Antibody variants against a bacterial PC4 domain protein

The starting design is an antibody Fv that sits across a strand of its target, a bacterial transcriptional coactivator p15 (PC4) C-terminal domain-containing protein, and reaches onto a helix. All structures and outcomes here are predictions from a model, and none has been checked by experiment.

Target sequence: MSAQLIFRDKYIYTNGAIREMVIWRLPDTDSERPHGLKYRLYYGHSDKCLVRYDNERGKGDHRHEGSQEAPYTFISVEQLIQDFKADIERLRGNQYE

Starting design: VH: QVQLVQSGAEVKKPGASVKVSCKASGYTLTYDDFNWMRQAPGQGLEWMGWIEISKGETKYADKFQGRVTFTLDTSISTAYMELSRLRSDDTAVYYCARDKVFHGRPFPYWGQGTLVTVSS VL: DVVMTQSPLSLPVTLGQPASISCRSSQSLFQPLFGTYLHWYLQKPGQSPQLLIYKASNRLSGVPDRFSGSGSGTDFTLKISRVEAEDVGVYYCMQTFFVNYTFGQGTKLEIK

Co-folded model of the target and the binder:
Amino acid sequence: MSAQLIFRDKYIYTNGAIREMVIWRLPDTDSERPHGLKYRLYYGHSDKCLVRYDNERGKGDHRHEGSQEAPYTFISVEQLIQDFKADIERLRGNQYE
Amino acid sequence: QVQLVQSGAEVKKPGASVKVSCKASGYTLTYDDFNWMRQAPGQGLEWMGWIEISKGETKYADKFQGRVTFTLDTSISTAYMELSRLRSDDTAVYYCARDKVFHGRPFPYWGQGTLVTVSS
Amino acid sequence: DVVMTQSPLSLPVTLGQPASISCRSSQSLFQPLFGTYLHWYLQKPGQSPQLLIYKASNRLSGVPDRFSGSGSGTDFTLKISRVEAEDVGVYYCMQTFFVNYTFGQGTKLEIK
Repeated sequence: MSAQLIFRDKYIYTNGAIREMVIWRLPDTDSERPHGLKYRLYYGHSDKCLVRYDNERGKGDHRHEGSQEAPYTFISVEQLIQDFKADIERLRGNQYE
Repeated sequence: QVQLVQSGAEVKKPGASVKVSCKASGYTLTYDDFNWMRQAPGQGLEWMGWIEISKGETKYADKFQGRVTFTLDTSISTAYMELSRLRSDDTAVYYCARDKVFHGRPFPYWGQGTLVTVSS
Repeated sequence: DVVMTQSPLSLPVTLGQPASISCRSSQSLFQPLFGTYLHWYLQKPGQSPQLLIYKASNRLSGVPDRFSGSGSGTDFTLKISRVEAEDVGVYYCMQTFFVNYTFGQGTKLEIK
């Protein structure tokens, strides 16, 4: 039984910045993803990541901002999306489109 | 503006395959997708899946998994949908559409449709 | 799959009068931070579908302002304030919150 894509959204802002969210449900949990979800949330430009949340690379839940990398404490999909949106809003300032 | 031009109508026998092309012209962002829909005569619309322009990755609607294949030829800006083991209830107009991720607009651009008739 | 149920399926309307089309989803399409993944399309006779309203209430550029969308969660409405002859066709709601994407059955608007 393969991973099931459950949510996917893409958006391009006026200044060319890209927002992409992809979430899969896994058939089984594992130590890297005890919550059973695989995800990739990306904000940046085609050649420059500004902030990313992912758990695809064998490091468990992780957050990247610029050159900084840290473990991310996963609580829920709702909280993950809230944290991601808050980062985007902070990085965009008053540029909502 | 983006225009999507599809290949012409086809008549097929049960058990055959059909390959429908969809050529895009105009500005195309690499993060957009080609989506495929179909509409049986007198019926509603049905989503068949997508193929990503940038990565060539596909998602097929569960109903079509195992019978449909999406491909791209980026050199001529053309997407293809191939449906195999055709049945009479596959008779439909097949549409390609482009997702437009600029400001998050789903499928604003559709091809003209391709009638595929499956009859014995 | 998320089931999208439209009503009515047939809608005869007198020119110049308002029209209202309902769409109900079997699951909520609302994401608290990014909105509602419900869209409306019109398929005019002999034409491909065209997008009218996205994210429940946003009118696509070029769509007349007599069209408006509303609703959240599971219950959605498309309204036409004054029906014109060019509005004839089949109206579809579609959801893109859950994969697979699904359409309503369609509502055929006709001038009586």

Residues are numbered sequentially along each chain, not by an antibody scheme. Heavy-chain D33 forms salt bridges with target R8 and K10, heavy-chain E52 also pairs with that arginine, and heavy-chain W50 lies against target L5 and R8. Heavy-chain V101 and H103, in CDR-H3, make backbone hydrogen bonds with target I12. Light-chain Y37, F97 and V99 cover target L5, F7 and D9 between them, while light-chain Q31, L33 and F34 meet the helix around target I81 and K85. Each design is compared with the parent, meaning the best design so far.

1. The first edit is Y to L at light-chain position 37, and the design is far inferior by the score. In the parent, this CDR-L1 tyrosine rests against target F7 and hydrogen bonds to target D9. Leucine has neither a ring nor a hydroxyl, which may account for the loss. The model cannot place the variant reliably, however, so its contacts are unknown.

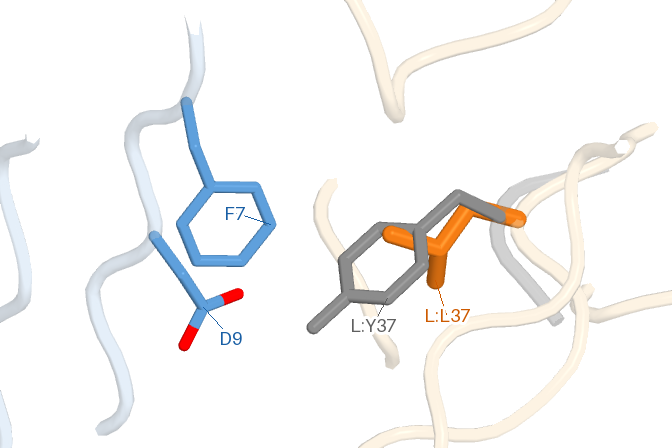
Y to L at light-chain position 37 beside target F7 and D9, with the old side chain gray, the new one orange and target residues blue. Dashes in these pictures mark polar contacts in a single prediction; the text counts only contacts that most of the models share.

2. Changing Q to M at light-chain position 31 gives a design predicted to bind more tightly. Glutamine touches only target I81, whereas methionine reaches both I81 on the helix and F7 on the strand. A flexible nonpolar side chain plausibly suits the space between these two hydrophobic residues, even though light-chain L33 loses its own contact with target I81. This design becomes the parent.

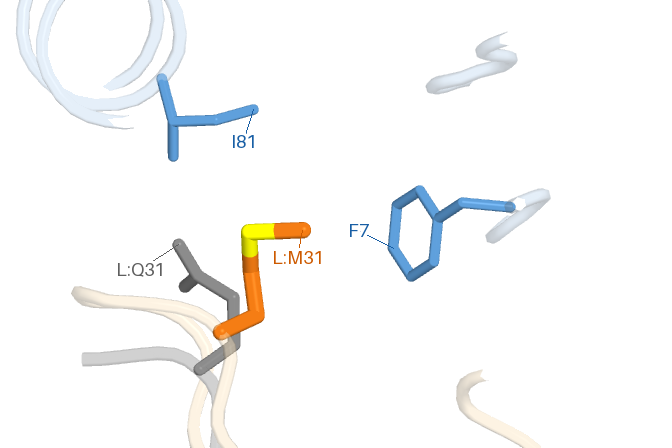
Q to M at light-chain position 31, with target F7 and I81.

3. With H to A at heavy-chain position 103, the design is less likely to bind, by the model. The histidine makes a backbone hydrogen bond with target I12 and another hydrogen bond to target T14. Alanine makes neither and only grazes target Y11. Since even the backbone bond disappears, the side chain may help hold this part of CDR-H3 against the strand.

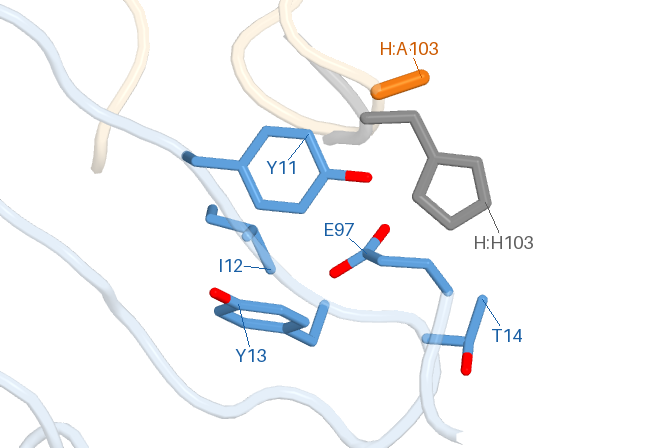
H to A at heavy-chain position 103, with target Y11, I12, Y13, T14 and E97.

4. The edit F to W at light-chain position 34 weakens predicted binding. Phenylalanine sits among target R19, M21, I81 and K85, where strand meets helix. Tryptophan retains all of these and adds target I88, so the contacts do not explain the result. The larger ring may fit less comfortably, and touching more residues need not improve a design.

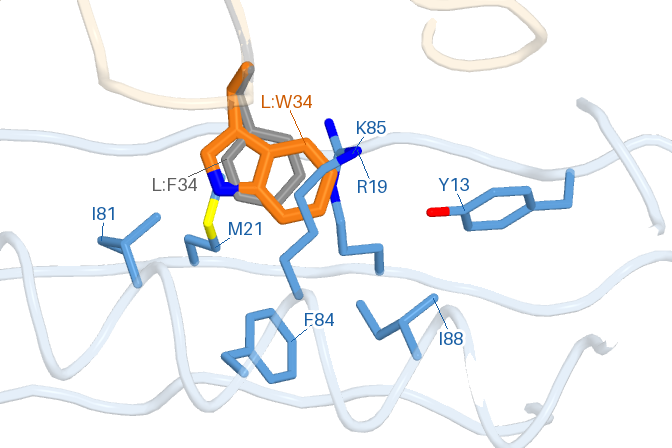
F to W at light-chain position 34, with target residues including R19, M21, I81, K85 and I88.

5. Next is E to N at heavy-chain position 52, which is inferior to the parent by the score. This CDR-H2 glutamate forms a salt bridge with target R8 but also lies near the like charge of target E20. Neutral asparagine only brushes target K10, and heavy-chain H103 loses its backbone bond to target I12. The salt bridge appears to be worth more than any relief from repulsion.

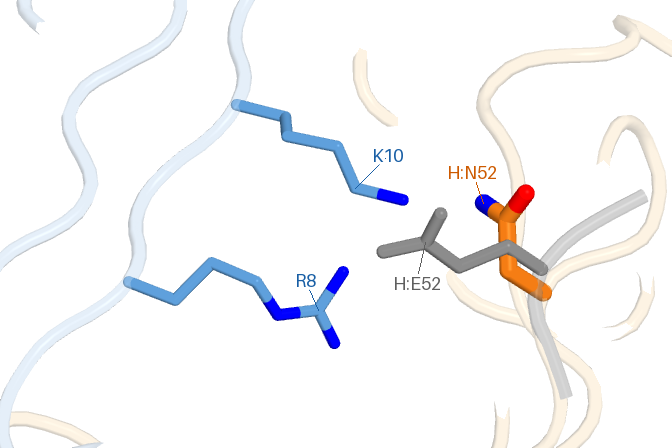
E to N at heavy-chain position 52, with target R8 and K10.

6. A design carrying W to A at heavy-chain position 50 is predicted to bind far more weakly. Tryptophan spreads its broad ring over target L5 and R8, while alanine makes no lasting contact. Heavy-chain E52 gains a salt bridge to target K10, but heavy-chain V101 and H103 both lose their backbone bonds to target I12. Removing the ring seems to unsettle the interface well beyond the edited site.

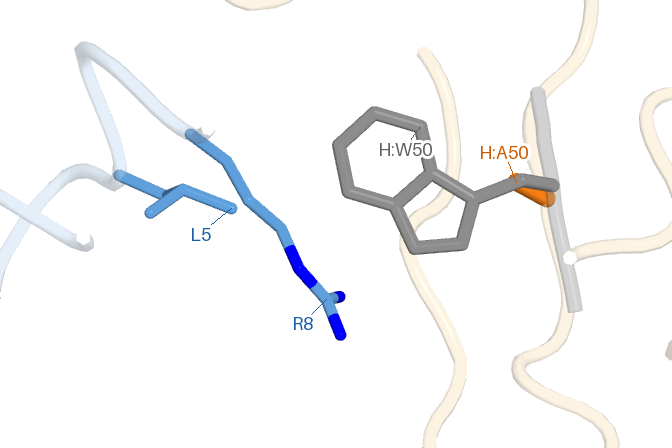
W to A at heavy-chain position 50, with target L5 and R8.

7. Editing W to E at heavy-chain position 50 makes binding much less likely, by the model. Glutamate trades the packing against target L5 and R8 for a salt bridge to R8. New polar contacts appear elsewhere, including one from heavy-chain E52 to target K10, but heavy-chain Y31 and D33 lose their bonds to that lysine. A complementary charge apparently cannot replace the large nonpolar surface of tryptophan.

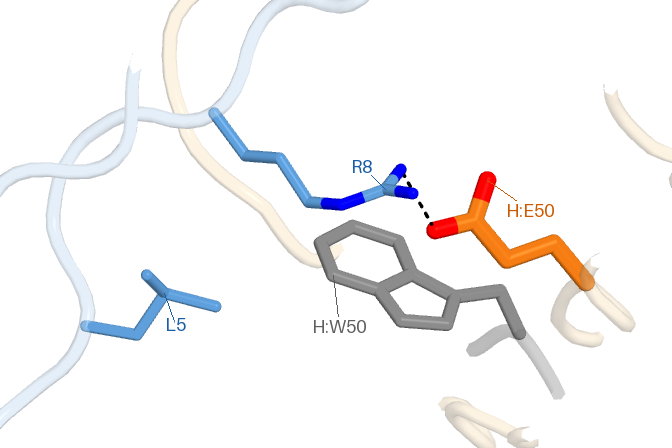
W to E at heavy-chain position 50, with target L5 and R8.

8. The design with L to N at heavy-chain position 29 is superior by the score. This CDR-H1 leucine has no stable contact with the target, and asparagine only skims target I12. Across the interface, light-chain F34 gains contact with target F84. Direct contacts explain little here, though an effect on loop shape is possible. The edit is carried forward alongside light-chain M31.

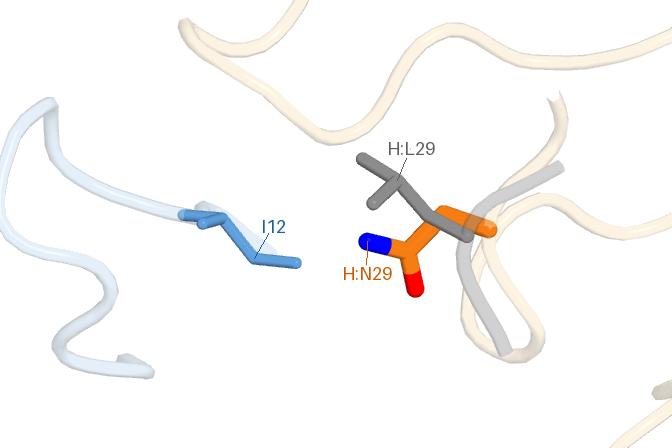
L to N at heavy-chain position 29, with target I12.

9. Changing V to I at light-chain position 99 leaves predicted binding about the same. In the parent, this CDR-L3 valine touches target L5 and I6 and makes a backbone hydrogen bond with I6. Isoleucine keeps only the contact with L5. The site seems to tolerate either branched hydrophobic residue, and the parent keeps valine.

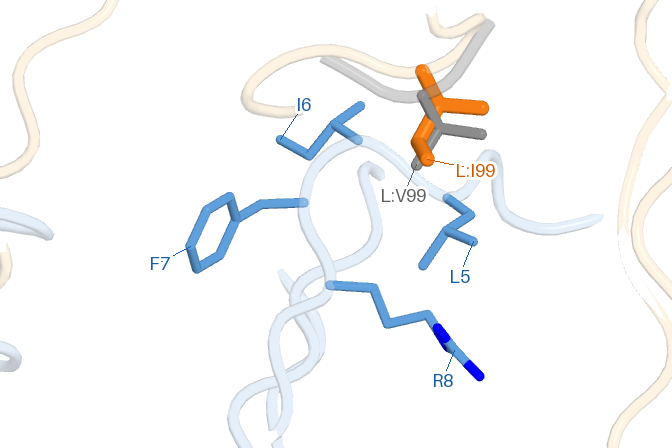
V to I at light-chain position 99, with target L5, I6, F7 and R8.

10. With V to I at heavy-chain position 101, the design is predicted to bind more weakly. Valine fits against target K10, Y11 and I12. Isoleucine preserves the backbone bond to I12 but loses Y11, and heavy-chain H103 no longer rests on target Y13. Where the two backbones run this close, even one extra carbon may be enough to shift the loop.

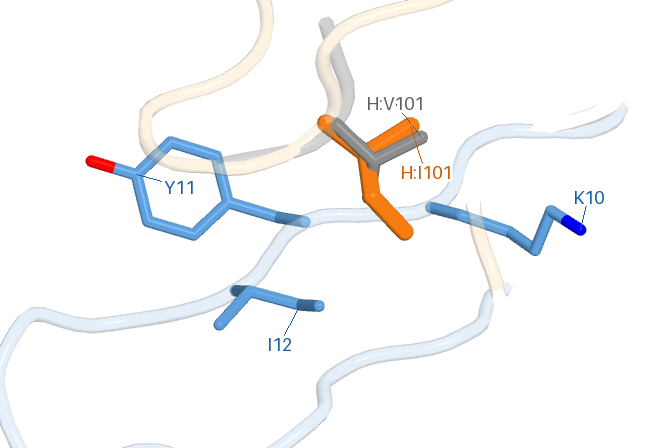
V to I at heavy-chain position 101, with target K10, Y11 and I12.

11. The edit F to I at light-chain position 97 yields a design that is inferior by the score. Both side chains contact target F7, but with isoleucine, nearby light-chain V99 loses its backbone bond to target I6. A flat ring probably meets the target's phenylalanine better than a branched chain does, and may help position CDR-L3.

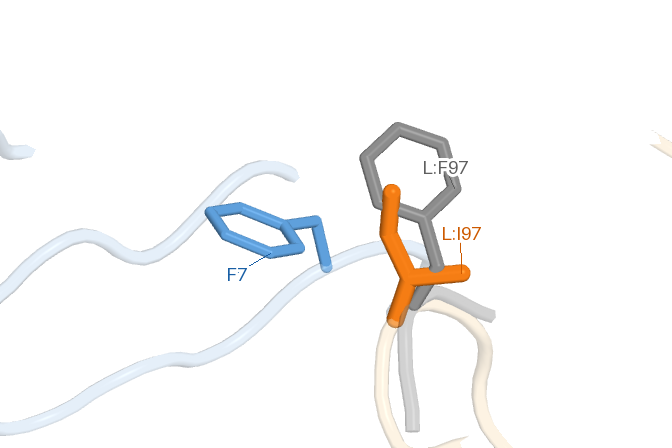
F to I at light-chain position 97, with target F7.

12. After M to T at light-chain position 31, the design is about as likely to bind as the parent, by the model. Threonine gives up methionine's contacts with target F7 and I81. Meanwhile light-chain L33 regains target I81 and heavy-chain K59 meets target L5, which may compensate. Spanning F7 and I81 is therefore not essential, and the earlier gain could partly reflect removing glutamine. Methionine stays.

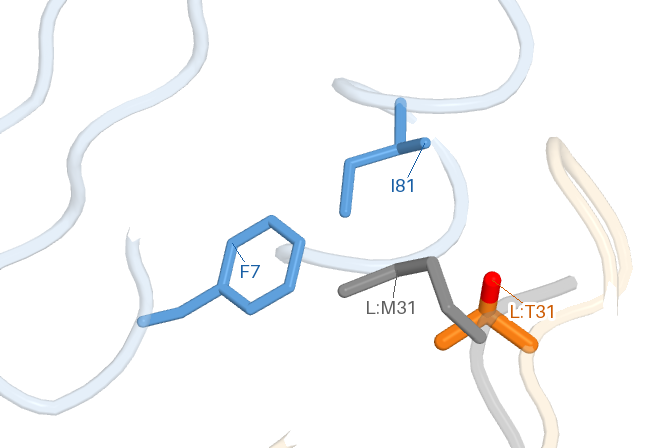
M to T at light-chain position 31, with target F7 and I81.

13. Editing F to L at light-chain position 30 tightens predicted binding. Neither residue holds a consistent contact with the target, so the contacts offer no explanation. One possibility is that leucine helps CDR-L1 present its neighbouring residues to the target. This design becomes the parent.

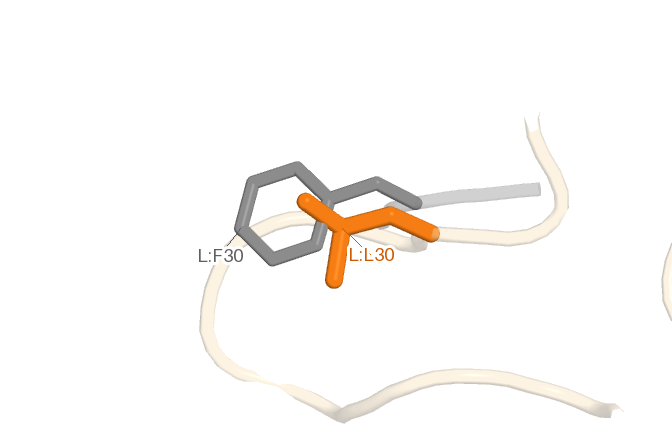
F to L at light-chain position 30, with no target residue near enough to be drawn.

14. The design with H to Y at heavy-chain position 103 is inferior by the score. In the current parent, histidine lies against target Y11 and Y13 and hydrogen bonds to target T14. Tyrosine keeps the backbone bond to target I12 and touches T14, but loses the hydrogen bond to T14 and both aromatic contacts. Taken with the alanine result, this suggests a preference for histidine's compact polar ring.

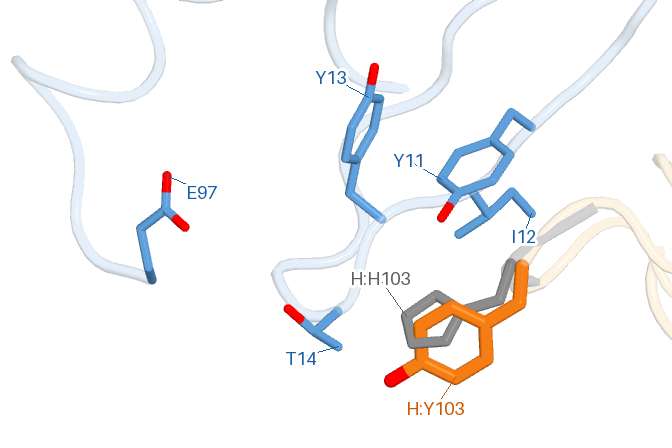
H to Y at heavy-chain position 103, with target Y11, I12, Y13, T14 and E97.

15. With W to T at heavy-chain position 50, predicted binding is far weaker. Threonine loses target L5 and scarcely reaches target R8. Light-chain V99 picks up target F7, while heavy-chain V101 loses target Y11. Alanine, glutamate and threonine differ in chemistry yet all fare badly, pointing to the missing large ring as the common cause.

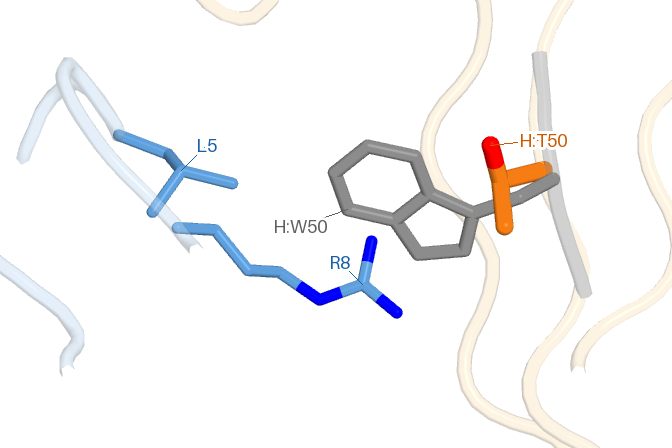
W to T at heavy-chain position 50, with target L5 and R8.

The best design overall is design 13, which combines Q to M at light-chain position 31, L to N at heavy-chain position 29 and F to L at light-chain position 30. It is far superior to the start by the score, and its interface is modelled with confidence.

Final design: VH: QVQLVQSGAEVKKPGASVKVSCKASGYTNTYDDFNWMRQAPGQGLEWMGWIEISKGETKYADKFQGRVTFTLDTSISTAYMELSRLRSDDTAVYYCARDKVFHGRPFPYWGQGTLVTVSS VL: DVVMTQSPLSLPVTLGQPASISCRSSQSLLMPLFGTYLHWYLQKPGQSPQLLIYKASNRLSGVPDRFSGSGSGTDFTLKISRVEAEDVGVYYCMQTFFVNYTFGQGTKLEIK

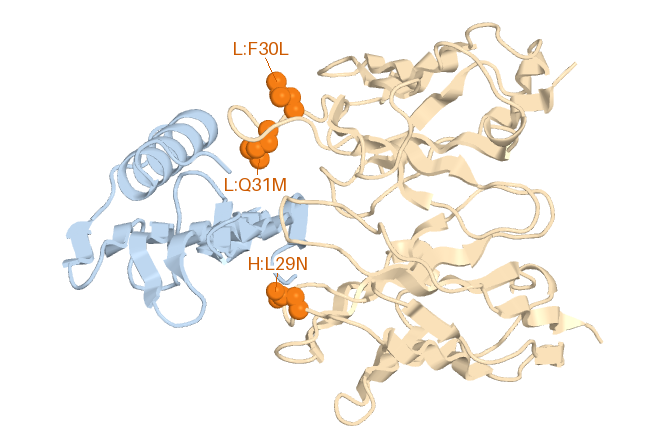
The whole final complex, with the target pale blue, the binder pale orange and the side chains that differ from the start as orange spheres.

The predictions favor a binder that follows the target from L5 to T14 with both side-chain packing and backbone hydrogen bonds. The strongest preferences are for tryptophan at heavy-chain 50, over target L5 and R8, and tyrosine at light-chain 37, against target F7 and D9. Phenylalanine is preferred at light-chain 97, also against target F7. Acidic residues at heavy-chain 33 and 52 match the target's R8 and K10 patch, though only position 52 is varied here. Around target I12, the model favors a compact valine at heavy-chain 101 and histidine at heavy-chain 103.

Toward the helix, the predictions favor phenylalanine at light-chain 34 and methionine at light-chain 31, where threonine does about as well. Asparagine at heavy-chain 29 and leucine at light-chain 30 help with little or no direct contact. The edits to avoid, by the model, are those that remove the contacting rings, neutralize heavy-chain E52, or enlarge light-chain F34, heavy-chain V101 or heavy-chain H103.